Mutations in an antibody Fv modelled against Synchytrium LAMTOR5

The target is late endosomal/lysosomal adaptor and MAPK and MTOR activator 5 (LAMTOR5) from Synchytrium.

Target sequence: MEKDLTSALDALANTPKVKGVIAVDSQGLPLGHRGSAEASASPLFESISSKATKIVSQISNGTGLDVLITVESDMQTLYIQRNTDVTIGIYKASQ

Starting Fv: VH: QVQLQESGAEVMKPGASVKISCKATGYISTDNVTEWMKQRPGGGLEYIGEIDLDSGKTYYNEKFKGKATFTADTSSNTAYMQLSSLTSEDSAVYYCARWFGRQQYWGQGTTLTVSS VL: DIELTQSPATLSVTPGDSVSLSCRASQSLYRQLHWYQQKSHEPPRLLIKYASELLSGIPSRFSGSGSGTDFTLSINSVETEDFGMYFCGQDFIGPPTFGGGTKLEIK

Co-folded model of the target and the binder:
């Protein structure tokens, strides 16, 4: 777990324009972070991820869909993805 | 209209260094990042890295660390890529690219030939 | 690094044929996959971003589909101007990477 997660966080953090990355568990507790991401935001990432998944499942006739949440602002784009029990947040400079 | 103009083709000997330029004109975006790509004969594309002309911050693909070095002249909106210790494996077309709005613009390409 | 595998390597067709080009990623990219066209002696040109978003000025005969690890570029009724190289590329995870390309050539 730790080695696979560490490798994933490192790969995402070593992506051009990425400012920070954070991984959180299904209870919103931090599993690790890189760069500008702060562990204090962990509950928000989990909450956004679970609520978005719930909305998508109501629109579609399925569950377990691969969801990528994108939040755009003037300075940064936030990506939130969910893989089973892990939510990953990515802060990336806006284009 | 956004245009990226690269410096002209180069023929170099092994062991030499070369500096390729990429000048942007018509650019009005807040994003001032120039990306660099390599395309060998046969068509394969490789990302080399990028430089933010405003901050000078660089990102290098690990494969090109020690080979490529980026610099910039913000006043002329020109990015530079220096390739060092040239070998025949460095023979390729080199492109710069930039985003403007929702579109990506590419330079015309700089052909580098390294031969003895 | 994310590996993108394109198939077939070469696709020989007659104008008017409809074709599909495949790109497979070594791990899920969701929809964060782009398609590029490169004609002879020209730089690459972005055709489709985010798997299916057609850029302004690109003919509607081009379309993209797929998500996760499997992506498809489709050309409905190929025109003579469409012959050339097609690449998929990603800039979502790690260093940006490209597929090896598919050459679309006249039969």
């Amino acid at each position: 777990m730790e080695k696979d997660l560490t490798s994933a966080l490192d790969a995402l953090a070593n992506t051009p324009k990425v400012k920070g990355v954070i991984a959180v568990d299904s209870q919103g507790l931090p599993l690790g972070h890189r760069g500008s991401a702060e562990a204090s935001a962990s509950p928000l990432f989990e909450s956004i991820s679970s609520k978005a998944t719930k909305i998508v499942s109501q629109i579609s006739n399925g569950t377990g869909l691969d969801v990528l949440i994108t939040v755009e602002s003037d300075m940064q784009t936030l990506y939130i993805q969910r893989n089973t029990d892990v939510t990953i947040g990515i802060y990336k400079a806006s284009q | 209209q956004v245009q990226l103009q690269e410096s002209g083709a180069e023929v170099m000997k092994p062991g030499a260094s070369v500096k390729i330029s990429c000048k942007a004109t018509g650019y009005i975006s807040t994003d001032n990042v120039t990306e660099w790509m390599k395309q060998r004969p046969g068509g394969g594309l490789e990302y080399i890295g990028e430089i933010d002309l405003d901050s000078g911050k660089t990102y290098y693909n690990e494969k090109f660390k020690g080979k490529a070095t980026f610099t910039a002249d913000t006043s002329s909106n020109t990015a530079y890529m220096q390739l060092s210790s040239l070998t025949s494996e460095d023979s390729a077309v080199y492109y710069c690219a930039r985003w403007f709005g929702r579109q990506q613009y590419w330079g015309q390409g700089t052909t580098l030939t390294v031969s003895s | 690094d994310i590996e993108l595998t394109q198939s077939p390597a070469t696709l020989s067709v007659t104008p008017g044929d409809s074709v599909s080009l495949s790109c497979r990623a070594s791990q899920s990219l969701y929809r964060q996959l782009h398609w590029y066209q490169q004609k002879s002696h020209e730089p690459p040109r972005l055709l489709i971003k985010y798997a299916s978003e057609l850029l302004s000025g690109i003919p509607s005969r081009f379309s993209g589909s797929g998500s996760g690890t499997d992506f498809t570029l489709s050309i409905n009724s190929v025109e003579t101007e469409d012959f050339g190289m097609y690449f998929c590329g990603q800039d979502f995870i790690g260093p940006p990477t490209f597929g090896g390309g598919t050459k679309l050539e006249i039969k």

Structures and changes in binding are all computed, with no measurement to confirm them. The prefixes H: and L: mark the antibody's heavy and light chains, and unprefixed residues belong to the target. Numbering runs sequentially along each chain.

The starting heavy chain grips a target loop: H:Glu35 and H:Glu50 form salt bridges with Lys17, while H:Tyr47 and H:Tyr59, joined by L:Pro96, surround Pro16. The light chain covers neighboring strands, with L:Tyr30, L:Gln32 and L:Phe92 against Leu68, and the backbone of L:Asp91 hydrogen-bonded to Lys92. H:Trp99 meets the terminal Gln95. This design is the first template, the best design so far, on which each candidate is built and against which it is judged.

1. H:D31Q with H:V33H, both in CDR-H1, is predicted to be beneficial. H:Asp31 only grazes Gln95 and H:Val33 has no lasting partner; the glutamine lies loosely near Lys17, Ala93 and Ser94, and the histidine rests against Lys17. The Fv shifts, gaining a salt bridge from H:Asp52 to Lys19 and hydrogen bonds to Gln81 and Gln95, while giving up those to Asn14 and Thr15. Fuller coverage of the lysines may explain the gain, but neither mutation can take the credit alone. Both enter the template.

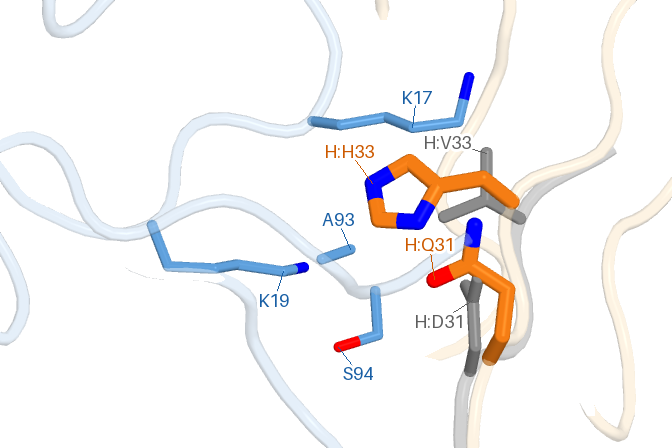
H:D31Q and H:V33H near Lys17, Lys19, Ala93 and Ser94, with the old binder laid onto the new pose, old side chains gray, new ones orange and target residues blue. Here and below, any dashes link polar atoms that lie close in one sampled model; a bond that most other predictions lack is treated as absent in the text.

2. L:K49P with L:Y50L, where the framework meets CDR-L2, is predicted to destabilize the complex severely. The original residues only brush the target, L:Lys49 at Gln95 and L:Tyr50 at Glu72, Tyr79 and Gln95, yet the candidate cannot be placed reliably. Such light contacts hardly explain the loss; proline may distort the backbone leading into the loop.

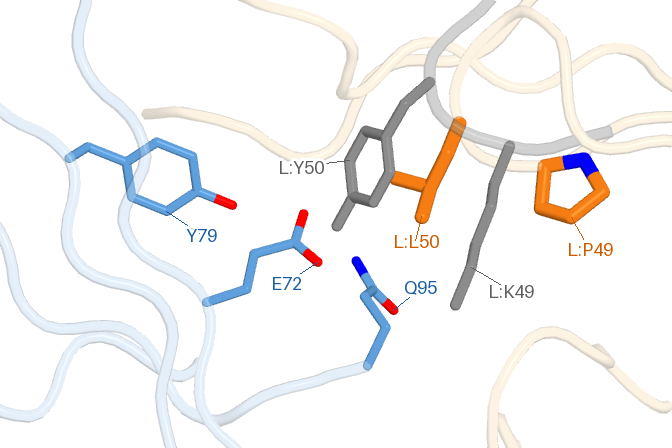
L:K49P and L:Y50L beside Glu72, Tyr79 and Gln95.

3. H:R102K with L:Y50H comes out behind in the prediction. H:Arg102, in CDR-H3, forms a salt bridge with Glu72, whereas the lysine merely skims Gln95. L:His50, like the tyrosine, stays at the fringe near Glu72. The lost bridge is a plausible cause, since lysine keeps the charge but lacks arginine's reach and forked hydrogen bonding, though this pair does not separate the two effects.

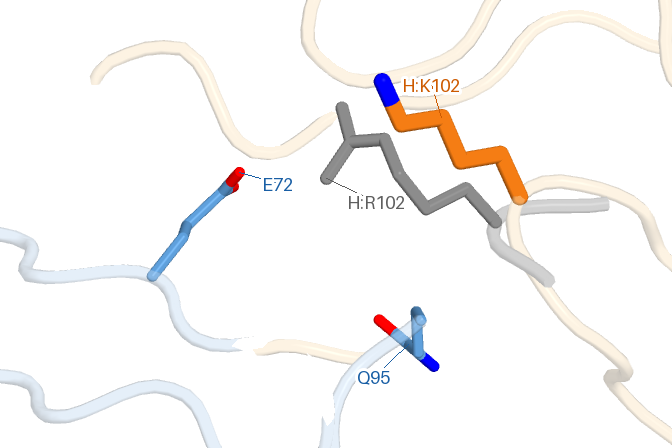
H:R102K with Glu72 and Gln95.

4. The candidate carrying H:H33G and H:W99T is predicted to bind much more weakly. Glycine abandons the histidine's contact with Lys17, while threonine in CDR-H3 still reaches Gln95 with far less surface than tryptophan. The Fv moves, regaining the Thr15 hydrogen bond but losing the Lys19 salt bridge and the Gln81 hydrogen bond. Removing both rings probably leaves the interface underfilled.

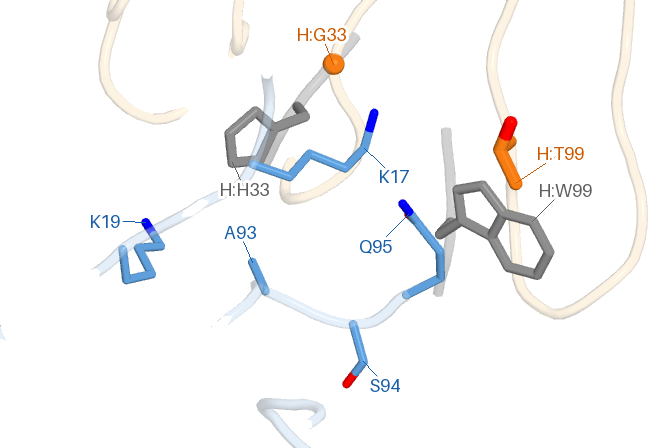
H:H33G and H:W99T among Lys17, Lys19, Ala93, Ser94 and Gln95.

5. H:Y59P, in CDR-H2, is predicted to be strongly deleterious. The tyrosine lies against Pro16, and with proline in its place no credible binding arrangement emerges. Aromatic faces pair well with proline rings, so the mutation may remove an anchor as well as strain the antibody's backbone.

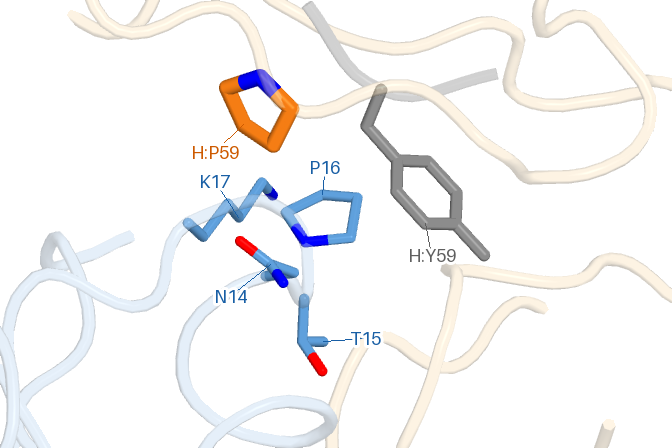
H:Y59P beside Asn14, Thr15, Pro16 and Lys17.

6. With L:Y30R in CDR-L1, the Fv is predicted to bind more weakly. The tyrosine hydrogen-bonds to Asp66 and Gln81 and covers Asp66, Val67 and Leu68. Arginine makes a salt bridge with Asp66 and still meets Leu68, but L:Gln32 and L:Phe92 lose that leucine, and L:Asp91 loses its bond to Lys92. The ion pair and new heavy-chain contacts with Met75 and Lys17 apparently fail to repay the loosened packing.

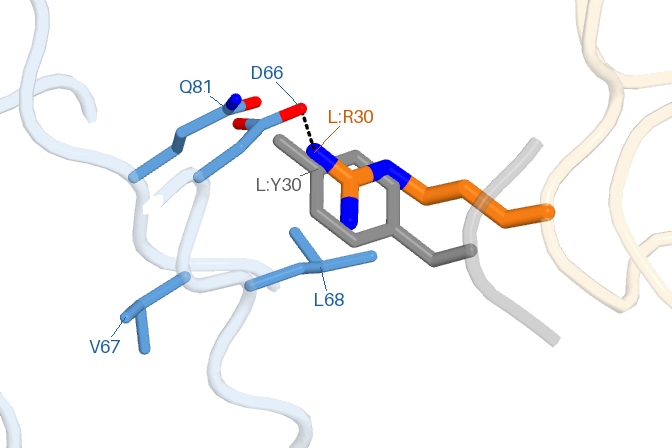
L:Y30R against Asp66, Val67, Leu68 and Gln81.

7. H:H33W with H:Y59V falls far behind in the prediction. The template's residues contact Lys17 and Pro16, respectively, while the candidate has no dependable placement. Tryptophan may crowd the lysine, or valine may be too small to cover the proline; either could suffice.

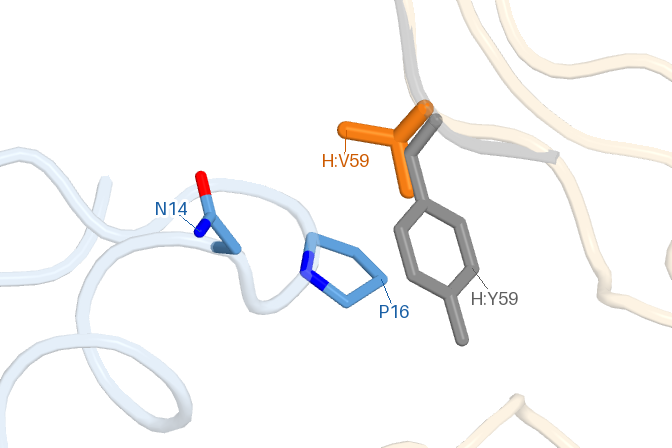
H:Y59V near Asn14 and Pro16, with the candidate laid onto the template's pose.

8. L:D91T, in CDR-L3, is predicted to destabilize the complex. Threonine retains the backbone hydrogen bond to Lys92 but drops the aspartate's bond to Gln95, perhaps because its branched side chain presents a polar group less far out. As the Fv shifts, L:Tyr30 slides from Asp66 and Val67 toward Gln81 and Asn83, and the Lys19 salt bridge opens.

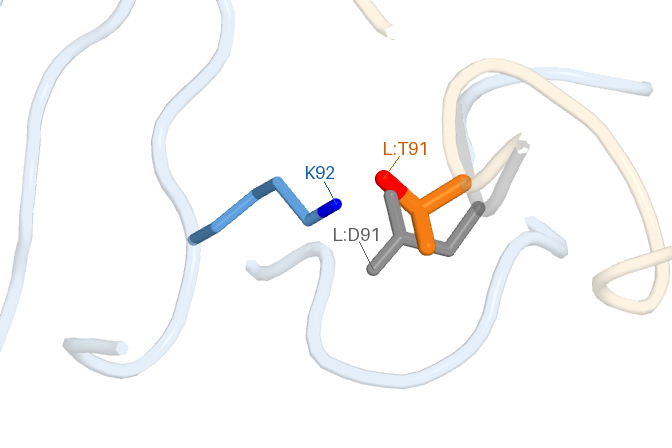
L:D91T at Lys92, with the old binder laid onto the new pose.

9. H:H33Q with H:K57R is predicted to be deleterious. Glutamine gives up the histidine's packing against Lys17 and only brushes Lys19. In CDR-H2, arginine replaces the lysine's faint contacts at Ala13 and Val18 with a hydrogen bond to the Ala13 backbone. That bond may be worth less than the lost ring contact, although neither mutation is isolated.

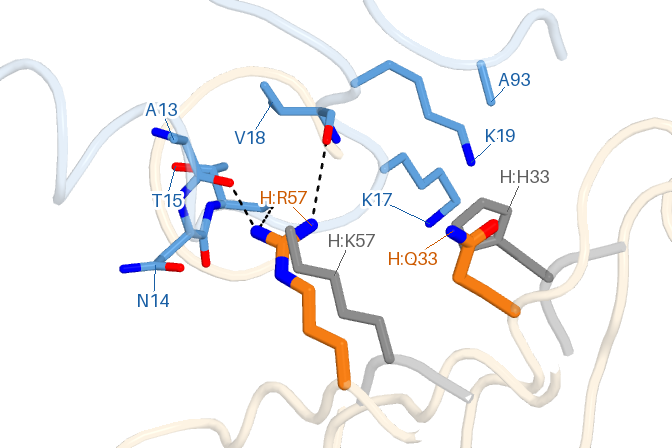
H:H33Q and H:K57R near Ala13, Asn14, Thr15, Lys17, Val18, Lys19 and Ala93.

10. L:D91N is predicted to stabilize the complex. Asparagine keeps the aspartate's hydrogen bonds to Lys92 and Gln95 and also nestles against Gln95. Elsewhere, H:Thr30 meets Asp74 and H:His33 gains a hydrogen bond to Lys19. The amide probably succeeds by preserving the shape and reach that threonine lacks while shedding a charge that is costly to bury. This candidate becomes the template.

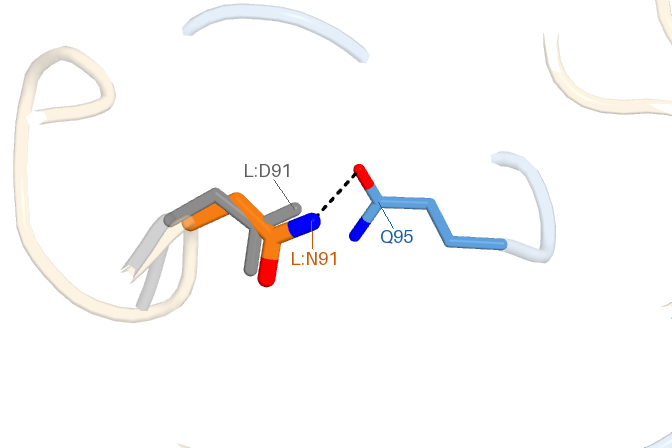
L:D91N beside Gln95.

11. For H:Y59N, the prediction is much weaker binding. In this template the tyrosine spans Asn14, Thr15 and Pro16; with asparagine, the Fv finds no trustworthy position. Because asparagine imposes none of proline's backbone restriction, the missing aromatic surface now looks like the cause shared by all the replacements here.

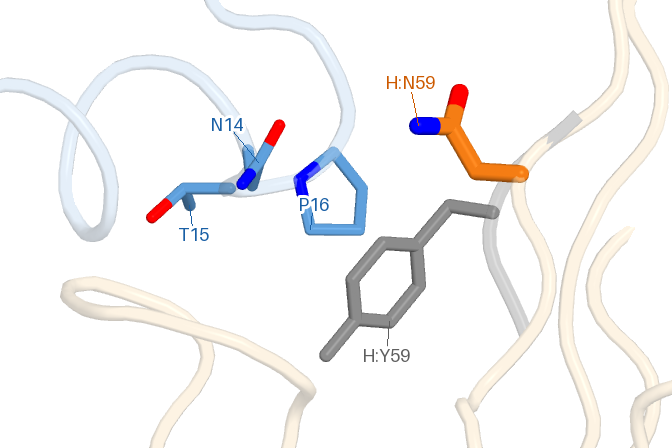
H:Y59N beside Asn14, Thr15 and Pro16.

12. L:Y50H, this time alone, comes out ahead in the prediction and is carried forward. Tyrosine grazes Glu72 and Gln95, and histidine only Glu72, so the contacts do not explain the gain. A smaller polar ring may simply suit this acidic edge. The result points to H:R102K as the liability in candidate 3, with the caveat that the template has since changed.

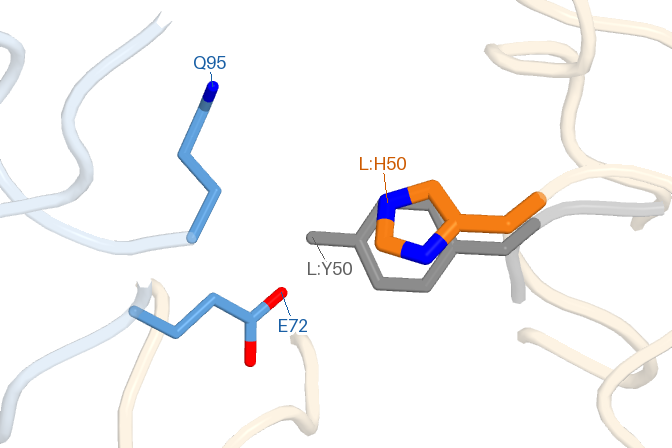
L:Y50H near Glu72 and Gln95.

13. H:T30Y with L:Q32S, in the first CDR of each chain, is predicted to be highly deleterious. The threonine hydrogen-bonds to the Asp74 backbone and contacts Asp74 and Met75; tyrosine keeps only the packing against Asp74. Serine exchanges the glutamine's contact with Leu68 for a hydrogen bond to Gln81. The Fv shifts and both H:His33 and H:Asp52 release Lys19, suggesting that one or both mutations unseat the heavy chain.

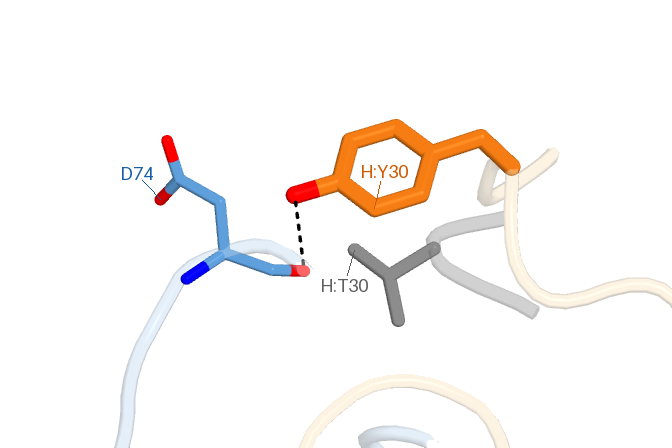
H:T30Y at Asp74, with the old binder laid onto the new pose.

14. H:E50K with L:N91Y is predicted to destabilize the complex greatly. H:Glu50, in CDR-H2, touches Pro16 and pairs with Lys17, and L:Asn91 bonds to Lys92 and Gln95; the candidate yields no convincing complex. Charge reversal would set lysine against lysine, and tyrosine may overfill the asparagine's site, but their shares are unknown.

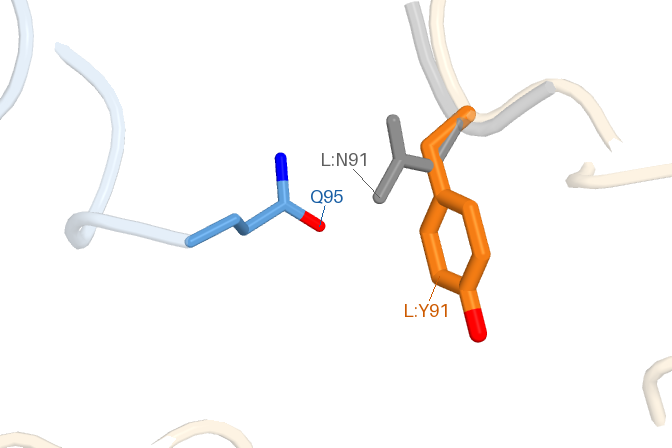
L:N91Y near Gln95, with the candidate laid onto the template's pose.

15. With L:F92K in CDR-L3, binding is predicted to be far weaker. The phenylalanine lies across Leu68 and Tyr79 while its backbone bonds to Lys92. The lysine candidate has no reliable fit, probably because a flexible, charged chain cannot replace a ring on this hydrophobic patch.

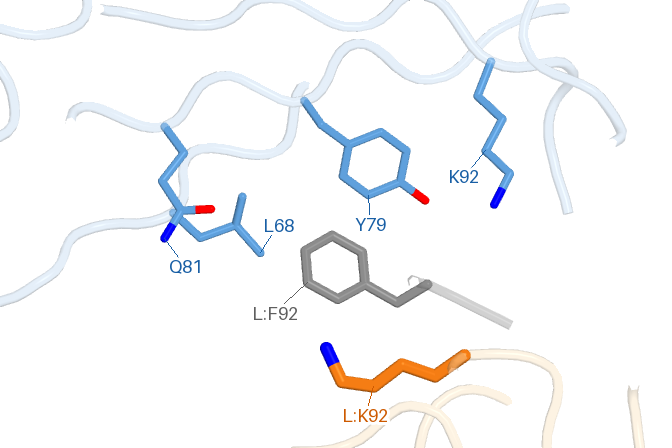
L:F92K among Leu68, Tyr79, Gln81 and Lys92.

The best design is candidate 12, which carries H:D31Q, H:V33H, L:Y50H and L:D91N. It is predicted to bind much more tightly than the starting Fv, with a confidently modelled interface.

Final Fv: VH: QVQLQESGAEVMKPGASVKISCKATGYISTQNHTEWMKQRPGGGLEYIGEIDLDSGKTYYNEKFKGKATFTADTSSNTAYMQLSSLTSEDSAVYYCARWFGRQQYWGQGTTLTVSS VL: DIELTQSPATLSVTPGDSVSLSCRASQSLYRQLHWYQQKSHEPPRLLIKHASELLSGIPSRFSGSGSGTDFTLSINSVETEDFGMYFCGQNFIGPPTFGGGTKLEIK

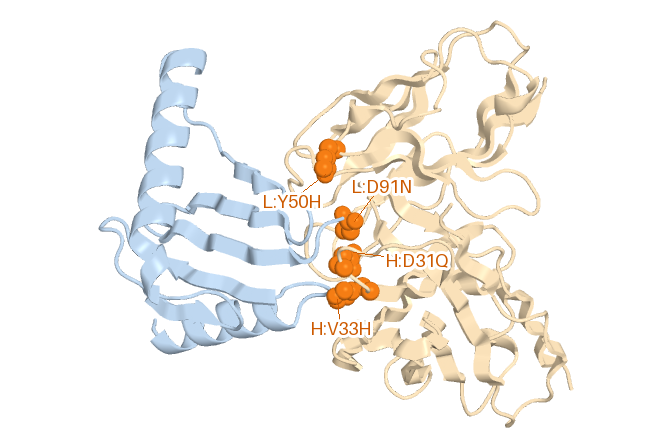
The final complex, with the target pale blue, the binder pale orange and side chains that differ from the start as orange spheres.

Against this target, the predictions favor aromatic cover at Pro16, from H:Tyr59, and around Leu68, from L:Tyr30 and L:Phe92. They also favor a neutral amide at L:91 facing Gln95, and histidine over tyrosine at L:50. Support is less direct, coming from paired mutations and modelled contacts, for acids at H:35, H:50 and H:52 facing Lys17 and Lys19, histidine at H:33 between those lysines, and arginine at H:102 opposite Glu72. The same holds for keeping H:Thr30, H:Gln31, H:Trp99 and L:Gln32. The changes predicted to be worth avoiding are replacing the anchoring rings with small or charged side chains, shortening the polar reach at L:91 and, more tentatively, placing positive charge opposite Lys17 or proline at L:49.